User: What is the target, and where does the binder sit?

Expert: The target is FlgN from Nesterenkonia. The site runs along its helices, mixing hydrophobic side chains with charged and polar ones.

User: Here is the target sequence: MSANALSTRLWRERELLDLLQFKLEEQQLLLLSGKSQWIDHATREIESVVDKLQGASLSRAVESAHLASSLGLAGDVTLTQLAAAVEDPAWREVLEQHLRALRDSASTITALRDTNSSYLRAAQRAAQESLAALDPAGSASSTDTGPRLIDTDL

And the starting design, a 69-residue minibinder: DSEKEEIKELEKEIEKIEKLIKKNAHNPYIKSYLERLLGIVKAKYVHLKAVIKYDEYNKDINKFIGEYK

The two are predicted to dock like this:
């Protein structure tokens, strides 16, 4: 019964991880195609999914604590320890399958996130180089706000 | 913190360039240069915003991913 409640929460978390992966892939495509006008929107969509995942993670943590208490375990046991402690072999297998899927999604999301961060920093560097080519004397460094070409009155 | 200051500086720069484009709308050479400059500064701005947002939500992603182990 409480394994069923935890499984429902894990399913929701998997759905949100799939959505996050999709949004990160969208951001990656926009970065690769130079669609700077859409990067802000793509970033806000990722933030929205992360906010939902925070809520889902909290709900899952509550259900994990309930199940752990019903099994006489400490509330801070890991999901791996909790799944292994479930007595019903069928529910144990269900929970272990959820954990495997979550770990696979986590690995994919970590790789996408790191790749997109690299692309964002490369795009920022390319923009700085383009700006320096336009105004070499007044380089548009983020810490210097006085390029002469922006002030055209000489 | 310094990234937030850089964001504010880029916002001011974008506003300044937009005003200059309106002021020089009658001169196609100056307007073309300023529009190209605006495009570059906007690109830098949106990518920096995305980097800052990445850093902000990355802690949460790492936290709930770490719970799957």
């Amino acid at each position: 019964m409480s394994a069923n409640a935890l499984s429902t929460r894990l399913w929701r978390e998997r759905e949100l991880l799939d959505l996050l992966q999709f949004k990160l892939e969208e951001q990656q495509l926009l970065l690769l195609s130079g669609k700077s006008q859409w990067i802000d929107h793509a970033t806000r969509e990722i933030e929205s999914v992360v906010d939902k995942l925070q809520g889902a993670s909290l709900s899952r943590a509550v259900e994990s604590a309930h199940l752990a208490s019903s099994l006489g375990l400490a509330g801070d046991v890991t999901l791996t320890q909790l799944a292994a402690a479930v007595e019903d072999p069928a529910w144990r297998e269900v929970l272990e399958q959820h954990l495997r899927a979550l770990r696979d999604s986590a690995s994919t999301i970590t790789a996408l996130r790191d790749t997109n961060s690299s692309y964002l920093r490369a795009a920022q560097r390319a923009a700085q180089e383009s700006l320096a080519a336009l105004d070499p004397a007044g380089s548009a460094s983020s810490t210097d706000t006085g390029p002469r070409l922006i002030d055209t009155d000489l | 913190d310094s990234e937030k200051e850089e964001i504010k500086e880029l916002e001011k720069e974008i506003e300044k360039i937009e005003k200059l484009i309106k002021k020089n709308a009658h001169n196609p050479y100056i307007k073309s240069y300023l529009e190209r400059l605006l495009g570059i500064v906007k690109a830098k701005y949106v990518h920096l915003k995305a980097v800052i947002k990445y850093d902000e939500y990355n802690k949460d992603i790492n936290k709930f991913i770490g719970e799957y182990k």

How are edits to this binder judged?

Expert: Each mutant is compared with the template, the best design so far. All structures and outcomes come from computed models of the complex, not from measurement.

User: What about arginine in place of Lys16, in the binder's first helix, with isoleucine in place of Leu37, in its second?

Expert: The mutant ranks about level, so the template stays. Position 37 trades the target's Leu131, Leu134 and Ile150 for Leu149, remaining in hydrophobic company. Position 16 only grazes the target with either side chain.

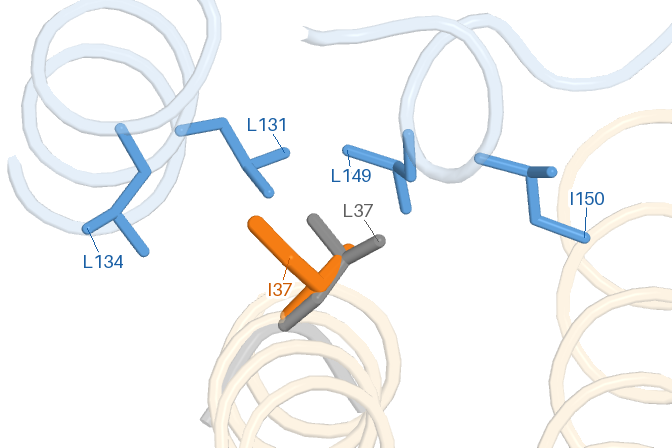
Isoleucine in place of Leu37 near target Leu131, Leu134, Leu149 and Ile150, with the old side chain gray, the new orange and the target blue. These views use one predicted model apiece and draw its polar contacts as dashes; the discussion ignores those that don't recur across predictions.

User: And tyrosine in place of His47 with leucine in place of Ile61, both in the second helix?

Expert: This pair is predicted to strengthen binding and becomes the template. Tyr47 keeps histidine's contacts with the target's Ile39 and Ala123 and adds Leu31, Ser36 and Gln124. Leu61 keeps target Leu20 but leaves Val50 and Arg113. The larger ring plausibly fills its space better, though neither edit can be credited alone.

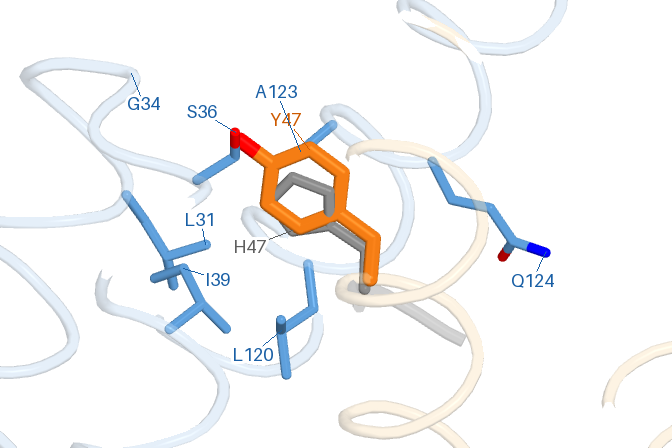
Tyrosine in place of His47, among target Leu31, Ser36, Ile39, Ala123 and Gln124.

User: Valine in place of Glu67, near the binder's end?

Expert: It is predicted to be tolerated, without displacing the template. A hydrogen bond to the target's Ser57 and a salt bridge with its Arg60 give way to contact with Leu79. Hydrophobic packing may offset the lost polar links.

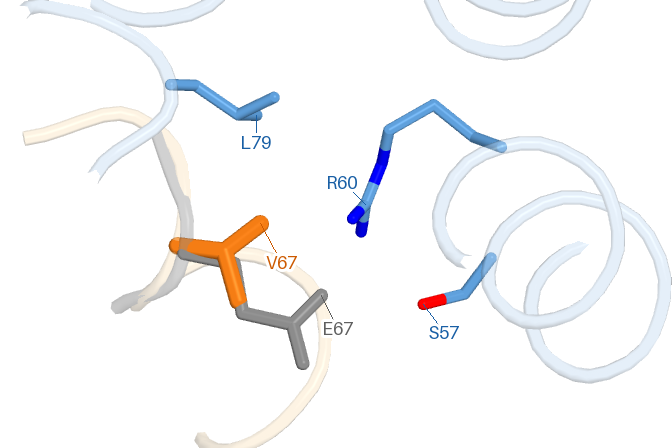
Valine in place of Glu67, with target Ser57, Arg60 and Leu79.

User: Histidine in place of Lys44, midway along the second helix, with phenylalanine in place of Tyr68, at its end?

Expert: The mutant ranks far lower and is dropped. His44 rests against the target's Gln124 and Gln128, losing lysine's hydrogen bond to the latter. Phe68, lacking a hydroxyl, loses the hydrogen bond to target Glu13 and the contact with Leu17, leaning toward Arg60 and Leu79 instead. Either change could contribute.

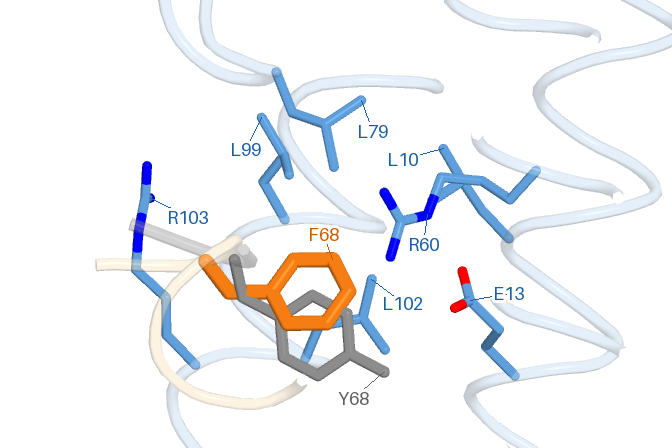
Phenylalanine in place of Tyr68, with target Glu13, Arg60, Leu79, Leu102 and Arg103.

User: Threonine in place of Val46, in the second helix?

Expert: Predicted binding is essentially unchanged, as is the template. The two side chains are similar in shape, and both lie against the target's Ile39.

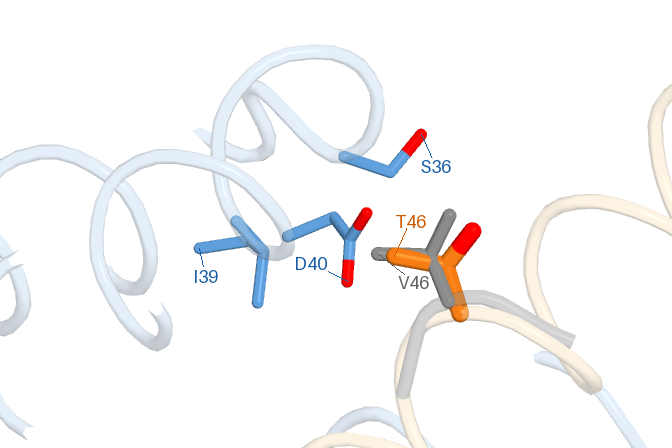
Threonine in place of Val46, beside target Ser36, Ile39 and Asp40.

User: Lysine in place of Glu6, early in the first helix?

Expert: It ranks about the same and is not kept. Glutamate sits near the target's like-charged Asp144, but lysine scarcely reaches that residue, which may explain why reversing the charge gains nothing.

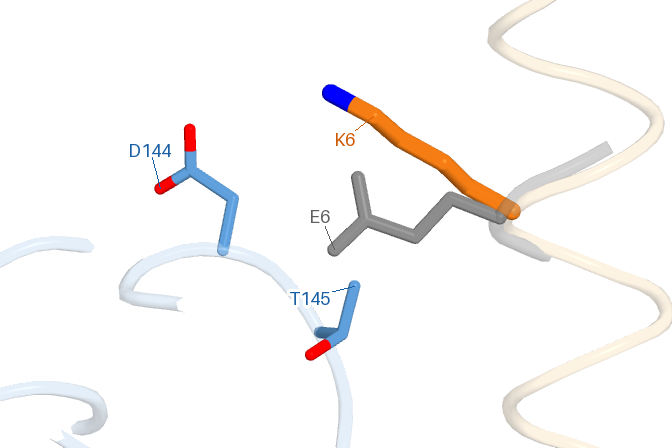
Lysine in place of Glu6, near target Asp144 and Thr145.

User: Phenylalanine in place of Tyr47 and glutamine in place of Asn58, along the second helix?

Expert: Together they are predicted to weaken binding, so both are discarded. Phe47 touches the same target residues as tyrosine, and Gln58 still meets the target's Arg113. These contacts leave the decline unexplained.

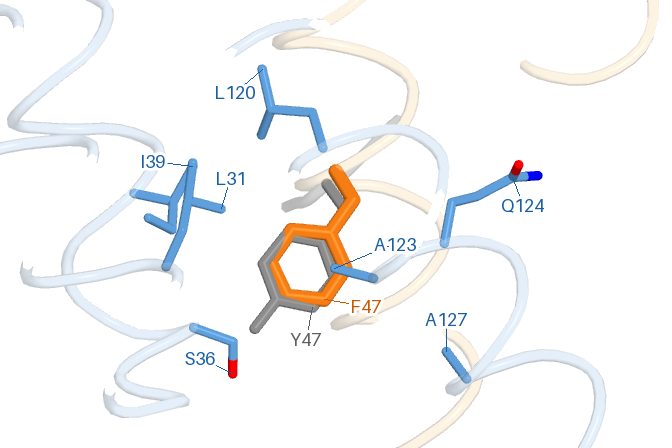
Phenylalanine in place of Tyr47, among target Leu31, Ser36, Ile39, Ala123 and Gln124.

User: Leucine in place of Val51, one turn beyond the binder's Tyr47?

Expert: This mutant is predicted to bind more tightly and takes over as the template. Leucine keeps the target's Leu120 and Arg121 and extends to Ser117, while the binder's Tyr47 also settles against Leu120. The longer hydrophobic side chain probably packs this patch more completely.

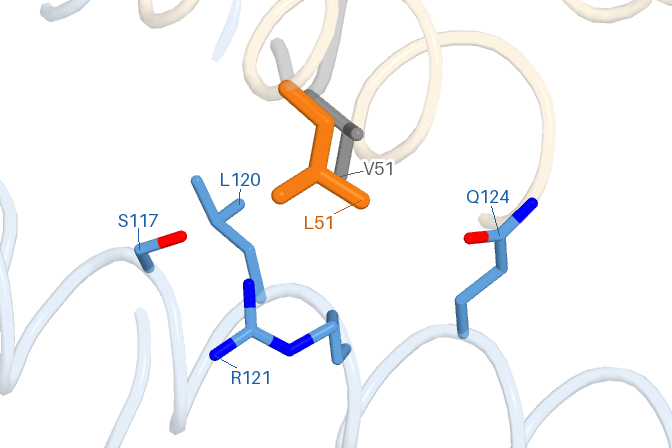
Leucine in place of Val51, with target Ser117, Leu120, Arg121 and Gln124.

User: Lysine in place of Glu6 with glutamine in place of Glu13, both in the binder's first helix?

Expert: The ranking hardly moves, and the template stands. Position 6 loses its contact with the target's Thr145, while Gln13 lies against target Gly146 and Pro147, a region glutamate only brushes. Neither negative charge appears essential.

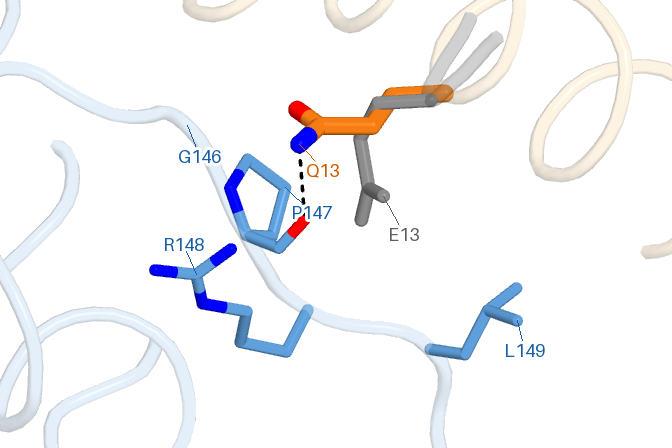
Glutamine in place of Glu13, beside target Gly146, Pro147 and Leu149.

User: Phenylalanine in place of Ile17, in the first helix, with valine in place of Asn58, in the second?

Expert: The combination is predicted to be damaging and is set aside. Ile17 grazes the target's Leu149, whereas phenylalanine finds no lasting partner. Val58 still contacts target Arg113. Both mutants replacing Asn58 rank lower, hinting that asparagine suits this spot, but each carries another edit.

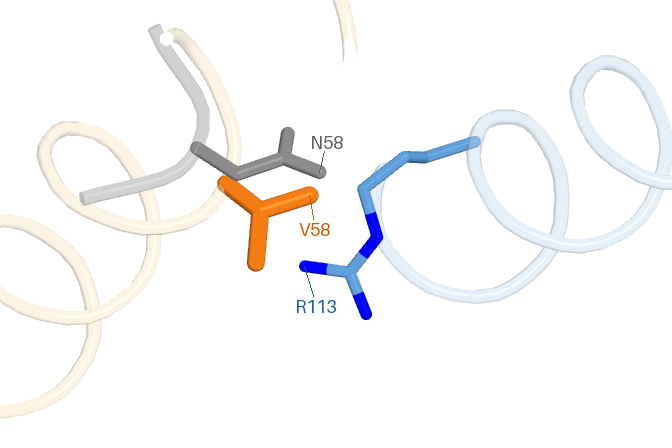
Valine in place of Asn58, against target Arg113.

User: Serine in place of Lys44 and aspartate in place of Glu67, shortening two side chains of the second helix?

Expert: They are predicted to be tolerated, and the template is retained. Position 44 trades hydrogen bonds to the target's Gln128 and Asp144 backbone for contact with Leu120. Position 67 leaves target Ser57 and moves its salt bridge from Arg60 to Arg103. The binder docks differently, so these are not simple local swaps.

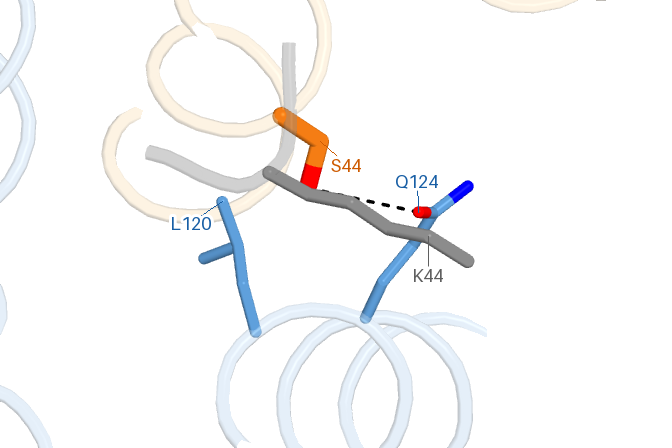
Serine in place of Lys44 near target Leu120 and Gln124, with the old binder overlaid on the new pose.

User: What does valine in place of Glu67 do on the current template?

Expert: Again it ranks about level and is not adopted. Contact with the target's Leu79 replaces the links to Ser57 and Arg60, so that salt bridge looks dispensable.

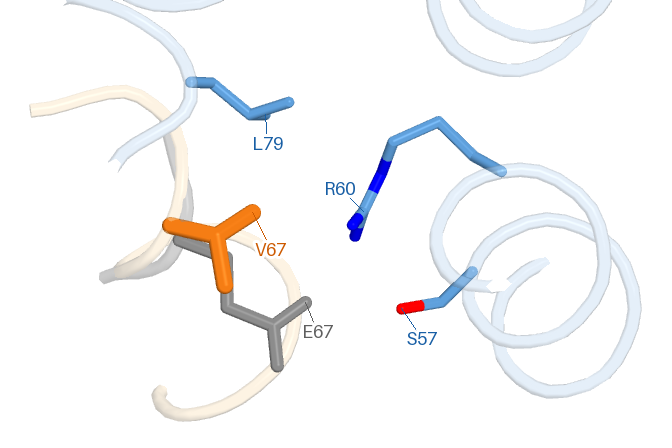
Valine in place of Glu67, near target Ser57, Arg60 and Leu79.

User: Asparagine in place of Tyr68?

Expert: Binding is predicted to weaken sharply, so tyrosine stays. It hydrogen-bonds to the target's Glu13, packs against Leu17 and Leu102, and makes a backbone hydrogen bond to Arg103. Asparagine loses all this and merely skims target Arg60 and Leu79. Alongside the phenylalanine mutant, this suggests the site wants a ring with a hydroxyl at its tip.

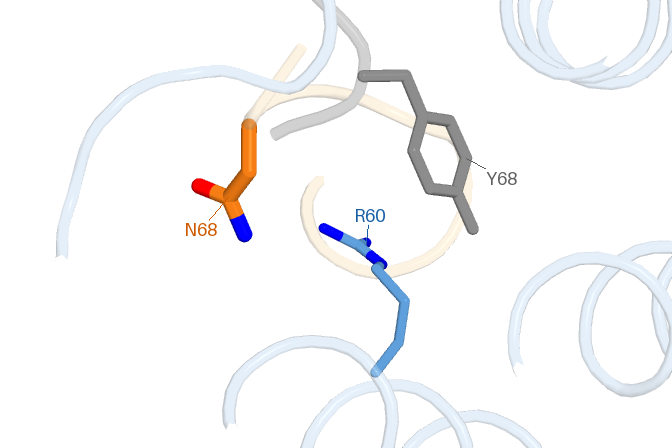
Asparagine in place of Tyr68 near target Arg60, with the old binder overlaid on the new pose.

User: Tyrosine in place of Ala50, in the middle of the second helix?

Expert: It ranks far below the template and is rejected. Alanine nestles against the target's Thr43 and Leu120. Tyrosine keeps Leu120 but exchanges Thr43 for Ile39. The ring is probably too bulky where the helices approach closely.

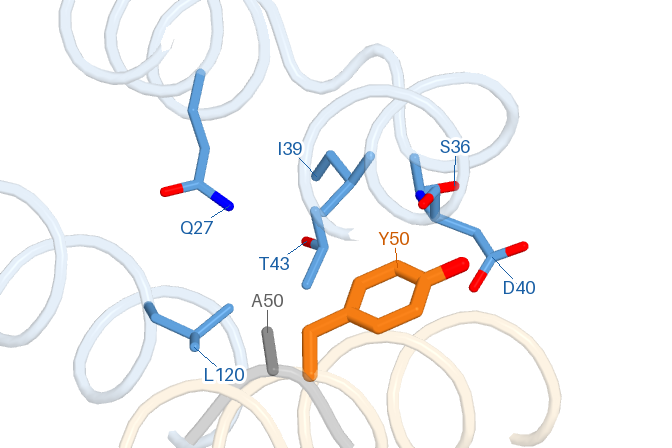
Tyrosine in place of Ala50, among target Ile39, Thr43 and Leu120.

User: Isoleucine in place of Glu9, in the first helix, with methionine in place of Phe64, late in the second?

Expert: Little changes in predicted binding, and neither is kept. Position 9 has no consistent target partner either way. Methionine covers the target's Leu53, Gln54 and Ser57 as phenylalanine does, so a flexible hydrophobic chain seems adequate.

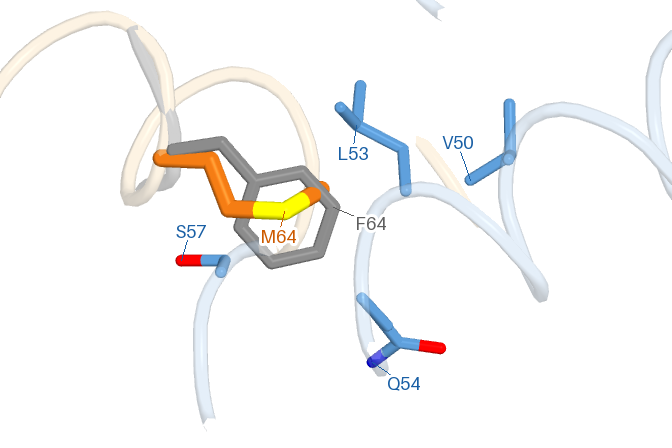
Methionine in place of Phe64, against target Leu53, Gln54 and Ser57.

User: Leucine in place of Ile40 and histidine in place of Asp60, both in the second helix?

Expert: The mutant ranks alongside the template, which stays. Leu40 keeps the target's Ser130 and Leu131 while swapping Ala127 for Leu134, a similar hydrophobic fit. His60 rests on target Gln54, which aspartate hardly reaches.

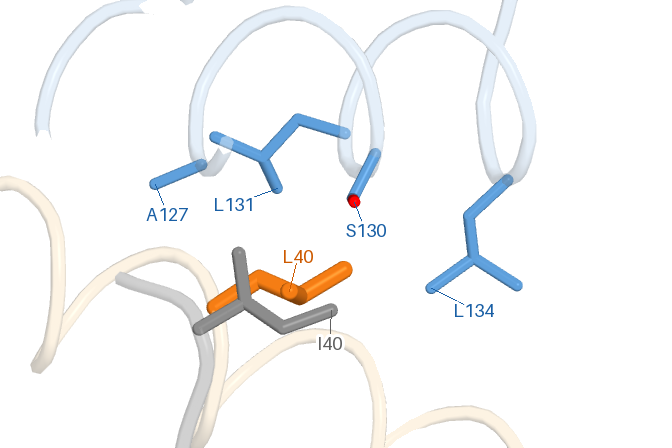
Leucine in place of Ile40, with target Ala127, Ser130, Leu131 and Leu134.

User: Glutamine in place of Tyr54, on the same helix, with tyrosine in place of Asp60?

Expert: The pair is predicted to be advantageous and becomes the template. Position 54 gives up the target's Gln27, Asn116 and Leu120, but stays against Arg113 and gains a hydrogen bond to Ser117. Tyr60 packs against target Gln54, and the binder's Asn58 regains a hydrogen bond to Arg113. A slimmer polar residue may suit this polar patch, though the edits' shares cannot be separated.

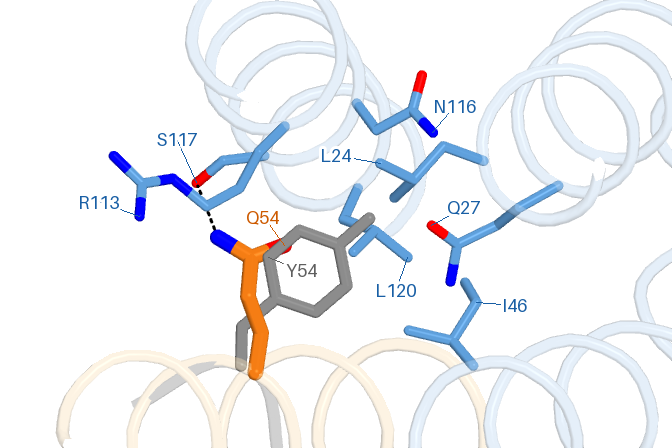
Glutamine in place of Tyr54, with target Gln27, Arg113, Asn116, Ser117 and Leu120.

User: Isoleucine in place of Tyr57, one turn further along?

Expert: This mutant is predicted to bind more weakly, so Tyr57 remains. Isoleucine keeps the target's Ile46 and Val50 but loses Glu47, and the binder's Gln54 slips away from target Arg113 and Ser117. The ring may both cover more surface and support its neighbor.

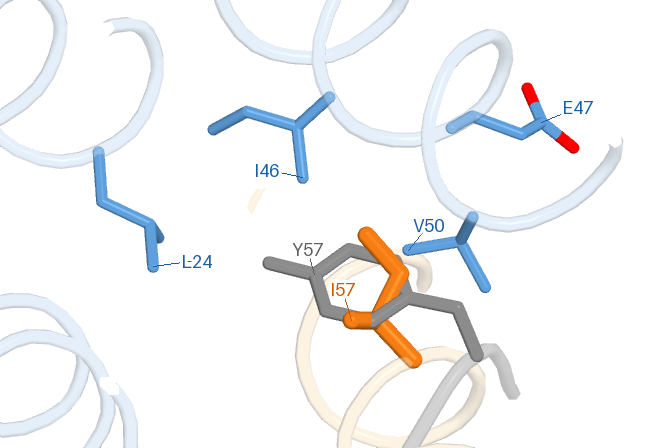
Isoleucine in place of Tyr57, near target Ile46, Glu47 and Val50.

User: Histidine in place of Leu61, with tyrosine in place of Lys69, the binder's terminal residue?

Expert: The pair is predicted to be severely damaging and is not kept. His61 leaves the target's Leu20 for Leu102 and a hydrogen bond to Glu13. Position 69 loses its backbone hydrogen bond to target Thr80, bonding instead to the Arg103 backbone and lying against Ala106, Ser107 and Thr110. The whole binder shifts, making blame hard to assign.

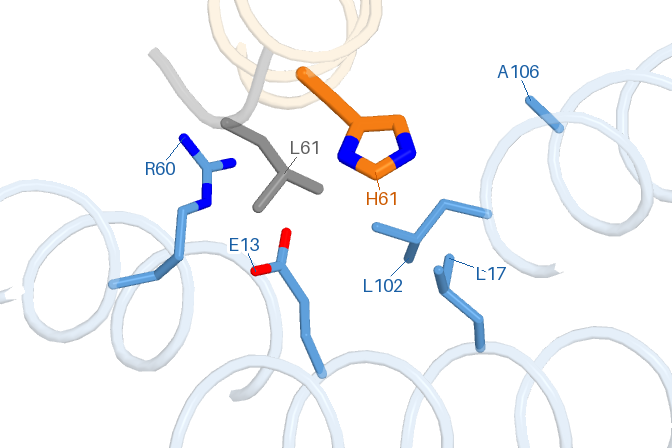
Histidine in place of Leu61 near target Glu13, Leu17 and Leu102, with the old binder overlaid on the new pose.

User: Which design is best overall?

Expert: The one carrying Tyr47, Leu51, Gln54, Tyr60 and Leu61. It ranks far higher than the start, with a confidently predicted interface.

Its sequence is: DSEKEEIKELEKEIEKIEKLIKKNAHNPYIKSYLERLLGIVKAKYVYLKALIKQDEYNKYLNKFIGEYK

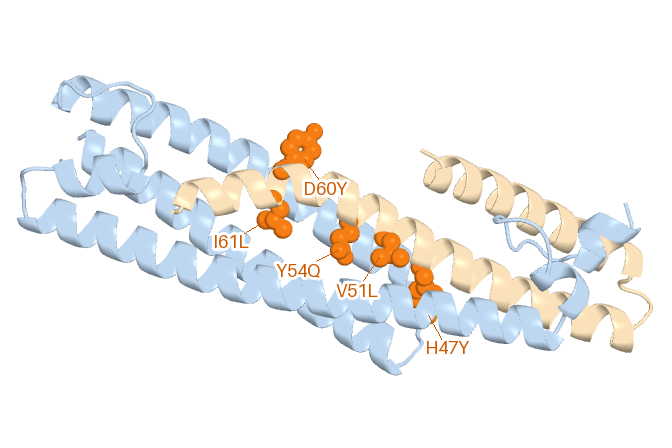
The final complex, with the target pale blue, the binder pale orange and side chains that differ from the start as orange spheres.

User: What does this target want from a binder?

Expert: The predictions favor one long helix carrying the interface. Single edits support tyrosine at binder position 68, reaching the target's Glu13 and Leu17; tyrosine at 57, over target Ile46, Glu47 and Val50; leucine at 51, against target Leu120; and a small residue at 50.

Paired edits give less certain support to the binder's Tyr47 near target Ile39 and Ala123, Leu61 on target Leu20, Gln54 and Asn58 beside target Arg113, and Tyr60 on target Gln54. Binder positions 37, 40 and 64 accept other hydrophobic side chains, while 67 and the first helix appear more forgiving.

The changes to avoid, by these predictions, are bulk at binder position 50, shrinking Tyr57 and, above all, removing Tyr68.